# Recognizing a helix, a strand edge and a loop on an LprI-like domain

A site that mixes exposed hydrocarbon, free backbone groups and carboxylates asks a binder to cover the first without leaving the others short of water or hydrogen-bond partners. Here the site belonged to a lysozyme inhibitor LprI-like N-terminal domain-containing protein from Moraxellaceae, and the binder was a helical miniprotein of 63 residues. All structures and effects on binding were computed rather than measured.

Target sequence: MKKLLLGLGLAAVCLTAHADNCDHTRNSLDAIHCSNIIYQKADKELNTVYKQLTKKLSVANKKTLRSGQLRWIKQRDQACTMNSVDMGEVIDSACLLDQTTSRTNWLNDRLRECTTVGCMASKLDD

Starting binder: MSRRSLETIILHIITKAKANGQSEEFIFKNVRKLAPRFGMSEEEVVAIAKELLRQYLESQALQ

Co-folded model of the target and the binder:
């Protein structure tokens, strides 16, 4: 077992009212916790769509997409974190969600093109 | 910048400061630095932080 840290769904046996349904947050703290859950789901969806798009691409276009994706990840992390002498790294998880959702939409647009009119290599360098 | 972005940053400041045994004044000092970034006054940002800190402390008292 090489990936043992799962945050273990022992919580999946769940005696707590788990906030999987974020329609009913009670206060700001619950809303922020919910945003973190939503971000985790958005990150998984991003990776799913990226893999789906990659399967439609030539070797050269896979390389272009991968390079852009790595550049995008670096830009997202820089935009959504603050470094402080006093605090170290401080993370804006709402920023992460917004950035990740936007990128997933962009990837879905590219995937839709590949499945309808054909992949547009010039659009992958973004 | 959104209100939710401000709140997630403030919560992260609160949790890190509490983990390191820092004072509430240390929290508010760092929260005030966010005001220009969000186009808000320091008083507005601190008011948000005070309420979030209250909620945080209440949640910890149940544990």

In the starting model, binder helix 1 ran from the target's helical patch at L29 and I32, past D92 and the strand residues V90 and I91, to the loop at M87. Helix 2 met target M82, D86 and M87, while helix 3 flanked the helical patch. Each trial was compared with the parent sequence, meaning the best design up to that point. All substitutions were in the binder.

## The loop and the helical patch

Trial 1 examined K16M with K29Y, and the predicted result was a loss of binding. Binder K16, on helix 1, had hydrogen-bonded to the backbone of target M87 and E89, and binder K29, on helix 2, had formed a salt bridge with target D86. The variant could not be placed reliably on the target. Losing these amino groups was a plausible cause, though their shares could not be separated.

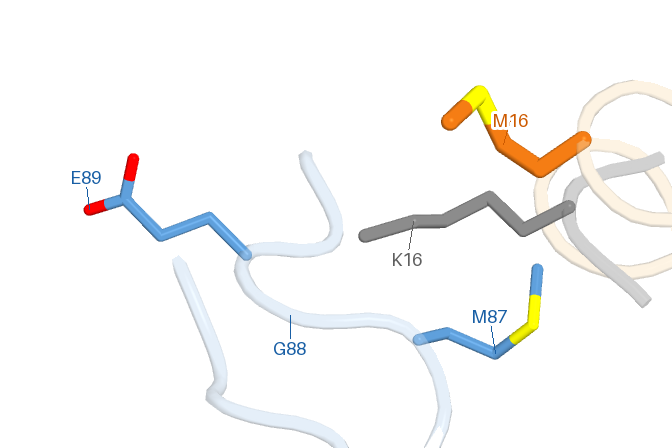
K16M is shown with target M87, G88 and E89, with the old side chain gray, the new one orange and target residues blue. The close-ups each come from a single predicted structure, whose polar contacts are dashed; the text counts only contacts that most of the models share.

Introduced in trial 2, E7D and Q55L improved the predicted affinity, and both were kept. The shorter acid on helix 1 still lay against target I32. On helix 3, leucine gave up glutamine's hydrogen bonds to the backbone of target S28 and L29 but stayed against N27 and L29. A nonpolar neighbor may have suited L29, although neither substitution was tested alone.

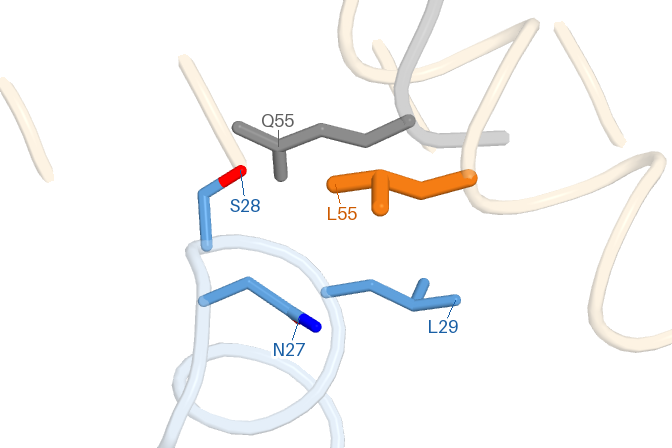
Q55L is shown with target N27, S28 and L29.

For the L52H variant of trial 3, the computed affinity declined. The helix 3 leucine had rested on target L29 and I32, whereas histidine found no lasting contact, and binder L11 also lost touch with target L29. A polar ring appeared to be a poor match for this aliphatic patch.

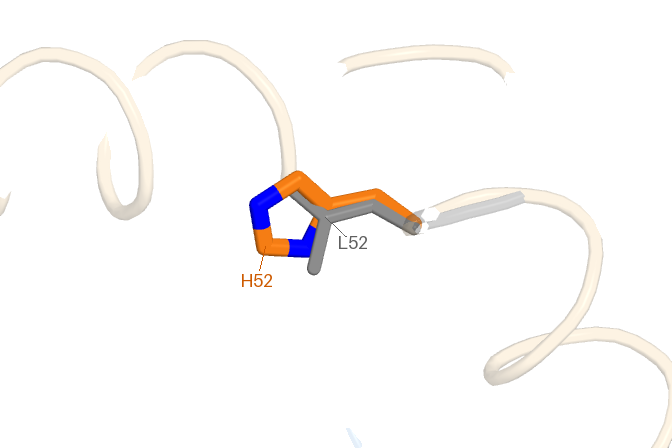
L52H is shown with the old binder laid onto the new pose and no target residue close enough to draw.

## The center and the rim

In trial 4, T8S gave what was predicted to be a better binder, and it entered the parent sequence. Threonine, on helix 1, had touched target I32 and hydrogen-bonded to D92; serine bonded to target S93 instead. Dropping the methyl group while keeping the hydroxyl may have eased a tight fit.

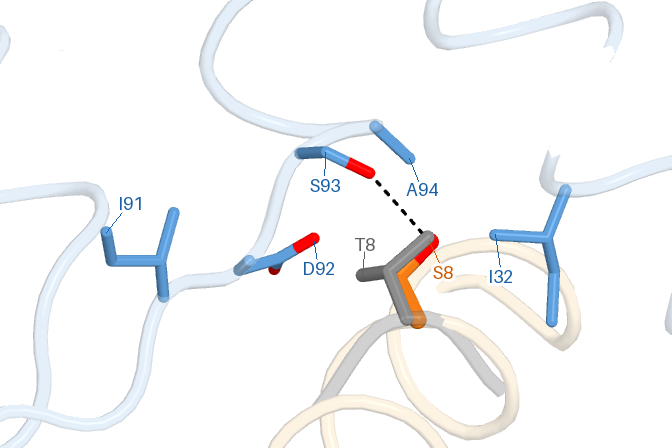
T8S is shown with target I32, I91, D92, S93 and A94.

The computed verdict on N30H, in trial 5, was an equivalent binder, so asparagine stayed. Histidine preserved this helix 2 position's contact with target M87 and added hydrogen bonds to S84 and D86, but binder K33 lost its salt bridge to that aspartate. The polar gains and losses may have cancelled.

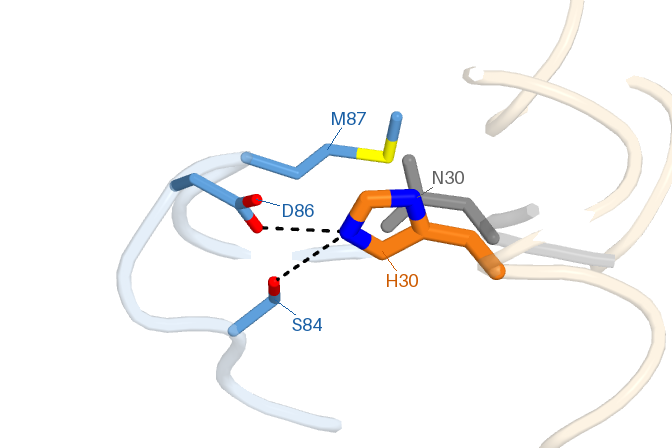
N30H is shown with target S84, D86 and M87.

Trial 6 changed the binder by S59E, and modelled binding was enhanced. The helix 3 serine had only grazed target L29. Glutamate reached across target L29 and H33 and hydrogen-bonded to the histidine, which apparently outweighed the nearby negative charge of target D30. Binder S8 also traded a hydrogen bond to target S93 for one to D92. The substitution was carried forward.

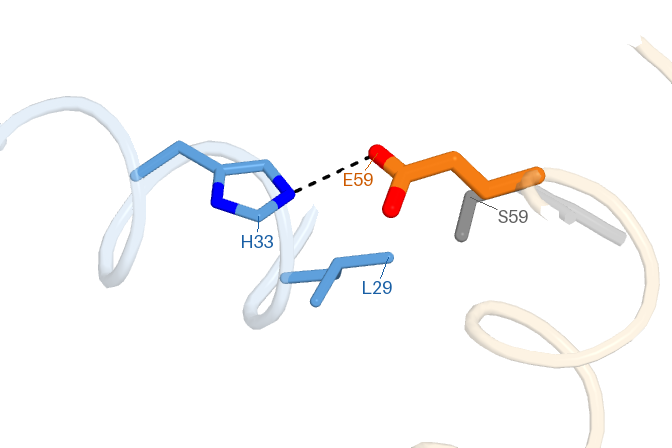
S59E is shown with target L29 and H33.

Trial 7 examined F28Y, and the prediction was parity with the parent sequence. Neither ring at this helix 2 position engaged the target consistently, so the added hydroxyl presumably had little to act on. Phenylalanine was retained.

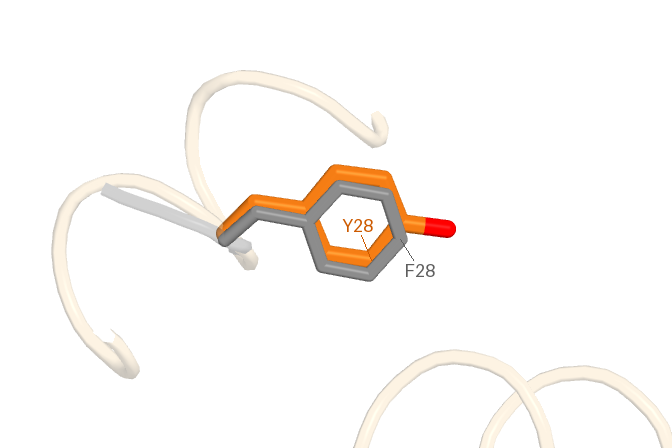
F28Y is shown with no target residue close enough to draw.

## Along the binding face of helix 1

Introduced together in trial 8, D7N and H12D severely compromised the predicted affinity. Binder D7 had touched target I32, while binder H12 had lain over target V90 and I91 and hydrogen-bonded to the I91 backbone. No dependable bound arrangement emerged for the variant. A short carboxylate would be ill equipped to cover a nonpolar strand, but this pair alone could not assign the loss.

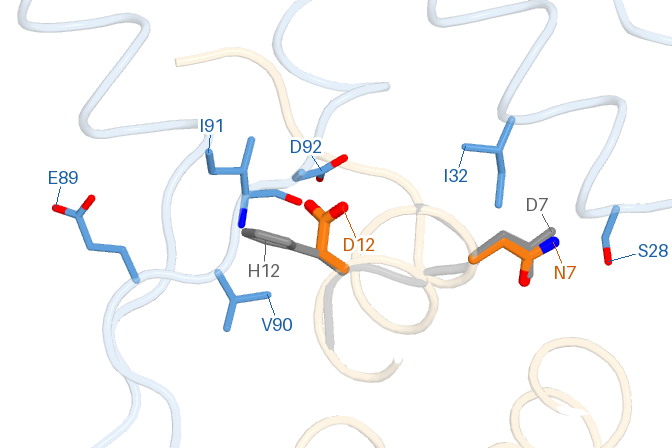
H12D and D7N are shown with target S28, I32 and E89 to D92, with the variant laid onto the earlier design's pose.

For D7N alone, in trial 9, the predicted affinity held steady, and the parent sequence was unchanged. Asparagine met target I32 as aspartate had, so the charge seemed dispensable. This pointed to H12D as the main source of the preceding loss.

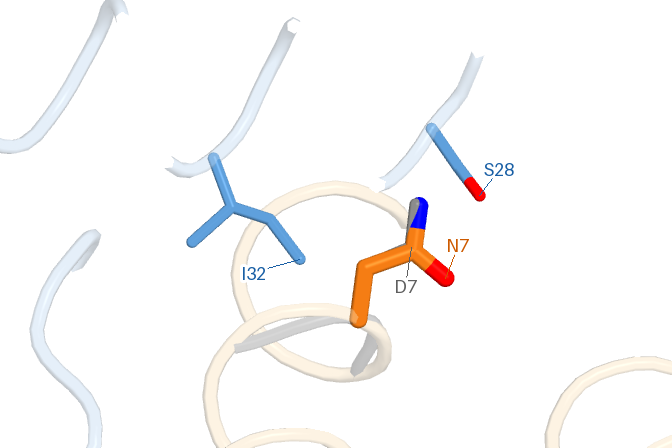
D7N is shown with target S28 and I32.

In trial 10, D7F with I13R gave what was predicted to be a far worse binder. Binder D7 had bordered target I32, and binder I13 had sat against target M87 and V90; the variant had no well-defined binding mode. A charged group between those nonpolar side chains could be costly, though the bulky ring at position 7 might also have interfered.

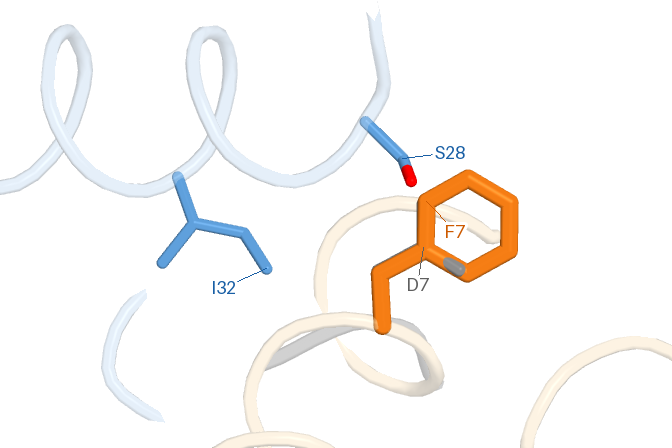
D7F is shown with target S28 and I32, with the variant laid onto the earlier design's pose.

The computed verdict on K16L with E59N, in trial 11, was a greatly impaired binder. Leucine still touched target M87 but could not reproduce lysine's bonds to the backbone of M87 and E89. Asparagine kept target L29 but no longer reached H33. Binder L52 also left target L29, and binder S8 switched from target D92 to S93. The remaining packing seemingly could not make up for hydrogen bonds lost at both ends of the site.

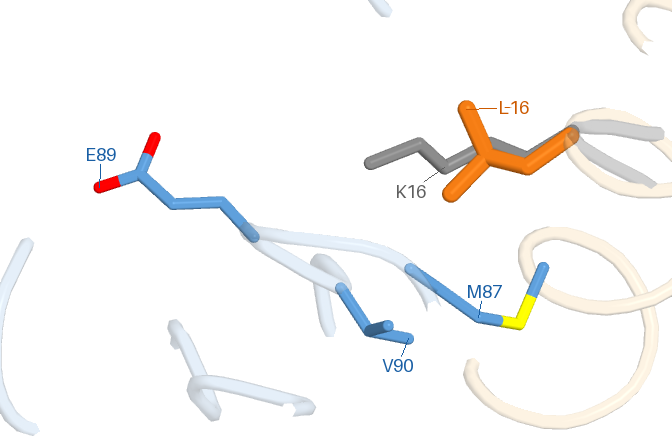
K16L is shown with target M87, E89 and V90, with the old binder laid onto the new pose.

Trial 12 changed the binder by N20R, with no net effect on predicted binding, and the substitution was not adopted. Asparagine had made no persistent contact, whereas arginine reached the backbone of target M87. A hydrogen bond from a flexible side chain may barely repay the cost of ordering it and displacing water.

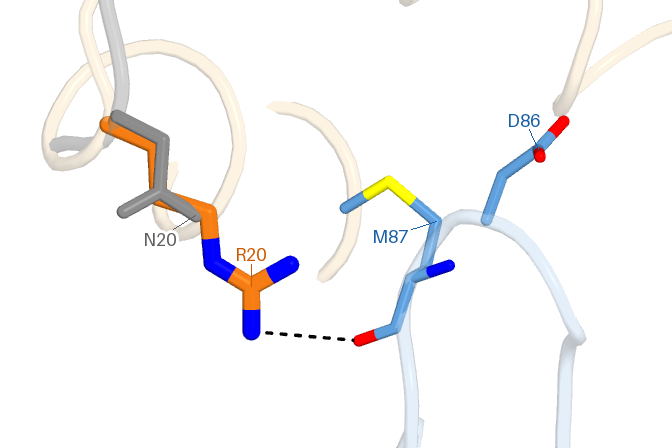
N20R is shown with target D86 and M87.

## Around target D92

Trial 13 examined S8L, and the predicted result was a large loss relative to the parent sequence. Serine had hydrogen-bonded to target D92 and the backbone of S93. With leucine, the binder's placement became uncertain. The likely difficulty was added bulk, with no hydroxyl, in a confined polar spot.

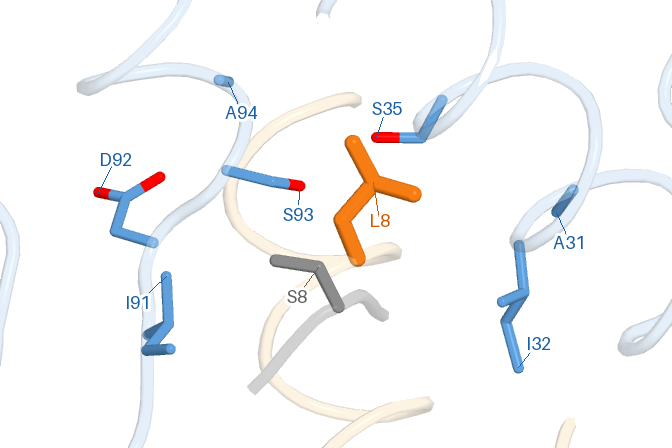
S8L is shown with target A31, I32, S35 and I91 to A94.

Introduced in trial 14, S8R compromised the computed affinity. In place of serine's bonds, arginine lay along target I32, S93 and A94 and hydrogen-bonded to S35. Its flexibility and polar tip may explain why it fared less badly than leucine, but the position still appeared to prefer a small residue.

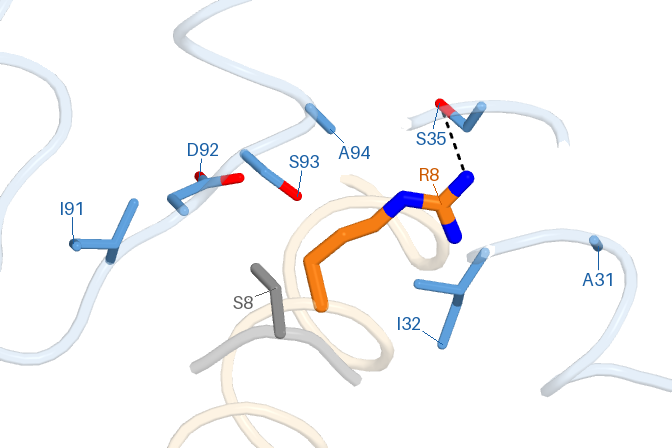
S8R is shown with target A31, I32, S35 and I91 to A94.

For the I9R and L34I variant of trial 15, the predicted affinity declined sharply. Arginine kept position 9 against target M82 and D92 and added a salt bridge to D92, while isoleucine on helix 2 still touched M82. However, binder R37 lost target M82, and binder S8 shifted from target D92 to S93. The new ion pair may not have repaid the disturbance around the methionine, although either substitution could have been responsible.

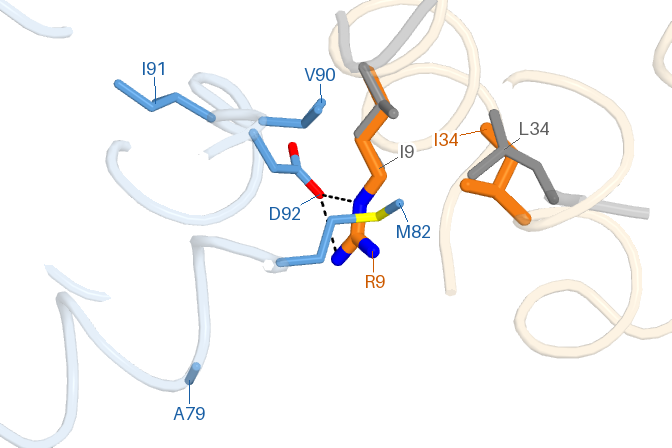
I9R and L34I are shown with target A79, M82, V90, I91 and D92.

## Around target L29 and I32

In trial 16, L55S gave what was expected to be a far weaker binder. Serine kept leucine's contact with target L29 but not with N27. The effects spread: binder L52 parted from target L29, binder E59 lost its hydrogen bond to target H33, and binder S8 moved from target D92 to S93. The larger side chain probably helped to seat helix 3.

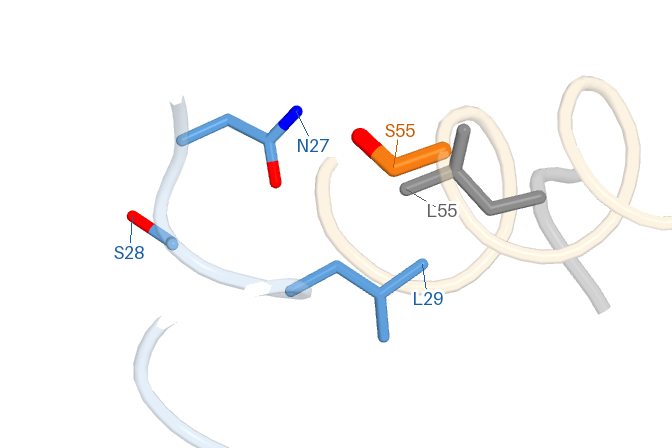
L55S is shown with target N27, S28 and L29.

The computed verdict on S8W with L52H, in trial 17, was a severely impaired binder. Binder S8 had bonded to target D92 and S93, and binder L52 had covered target S28 and L29. No convincing complex was obtained for the variant. This agreed with the separate losses seen for L52H and for large residues at position 8.

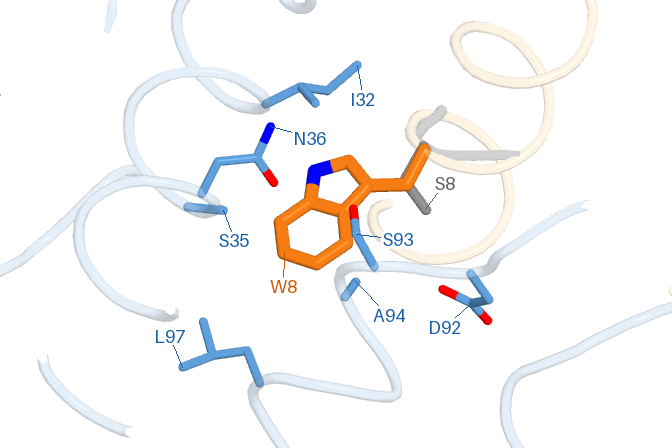
S8W is shown with target I32, S35, N36, D92 to A94 and L97, with the variant laid onto the earlier design's pose.

Trial 18 changed the binder by L11F and N20R; predicted binding was enhanced, and both were kept. On helix 1, phenylalanine met target L29 and I32 as leucine had, and arginine again bonded to the backbone of target M87. Binder S8 exchanged its bonds to target D92 and the S93 backbone for one to the S93 side chain. Because N20R alone had been neutral, the gain pointed to L11F, by itself or with the arginine. The broader ring may have covered the patch more fully.

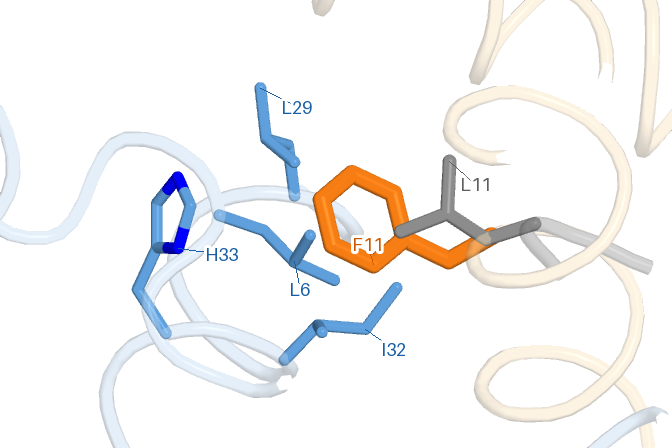
L11F is shown with target L6, L29, I32 and H33.

## The whole interface

The best design came from trial 18 and carried E7D, T8S, L11F, N20R, Q55L and S59E. It was predicted to bind far better than the starting binder, and its interface was modelled with confidence.

Final binder: MSRRSLDSIIFHIITKAKARGQSEEFIFKNVRKLAPRFGMSEEEVVAIAKELLRLYLEEQALQ

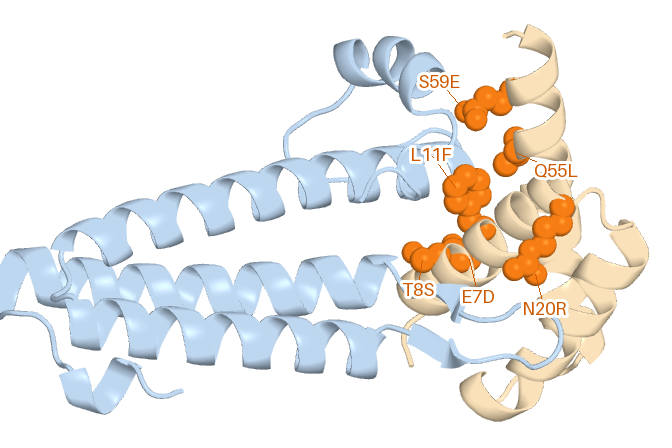
The final complex is shown with the target pale blue, the binder pale orange and side chains that differ from the start as orange spheres.

Over target L29 and I32, the predictions favored substantial nonpolar side chains: binder F11, L52 and L55, with E59 beside them to reach target H33. Near target D92 and S93, they favored a small hydroxyl-bearing residue, serine, at binder position 8.

Along the target's strands and loop, the best model kept binder H12 and K16 as backbone hydrogen-bond partners, binder I9, I13 and L34 as nonpolar cover for target M82 and V90, and binder K29 and K33 opposite target D86. Support for these was less direct, since it came from paired substitutions or from contacts alone. Binder positions 7, 20, 28 and 30 tolerated the single substitutions tried.

The predictions disfavored bulk at binder position 8, histidine at 52 and serine at 55. Less certainly, they disfavored an acid at 12, arginine at 9 or 13, and a nonpolar replacement at 16. An added hydrogen bond or salt bridge did not in itself ensure better predicted binding, particularly when existing contacts were lost alongside it.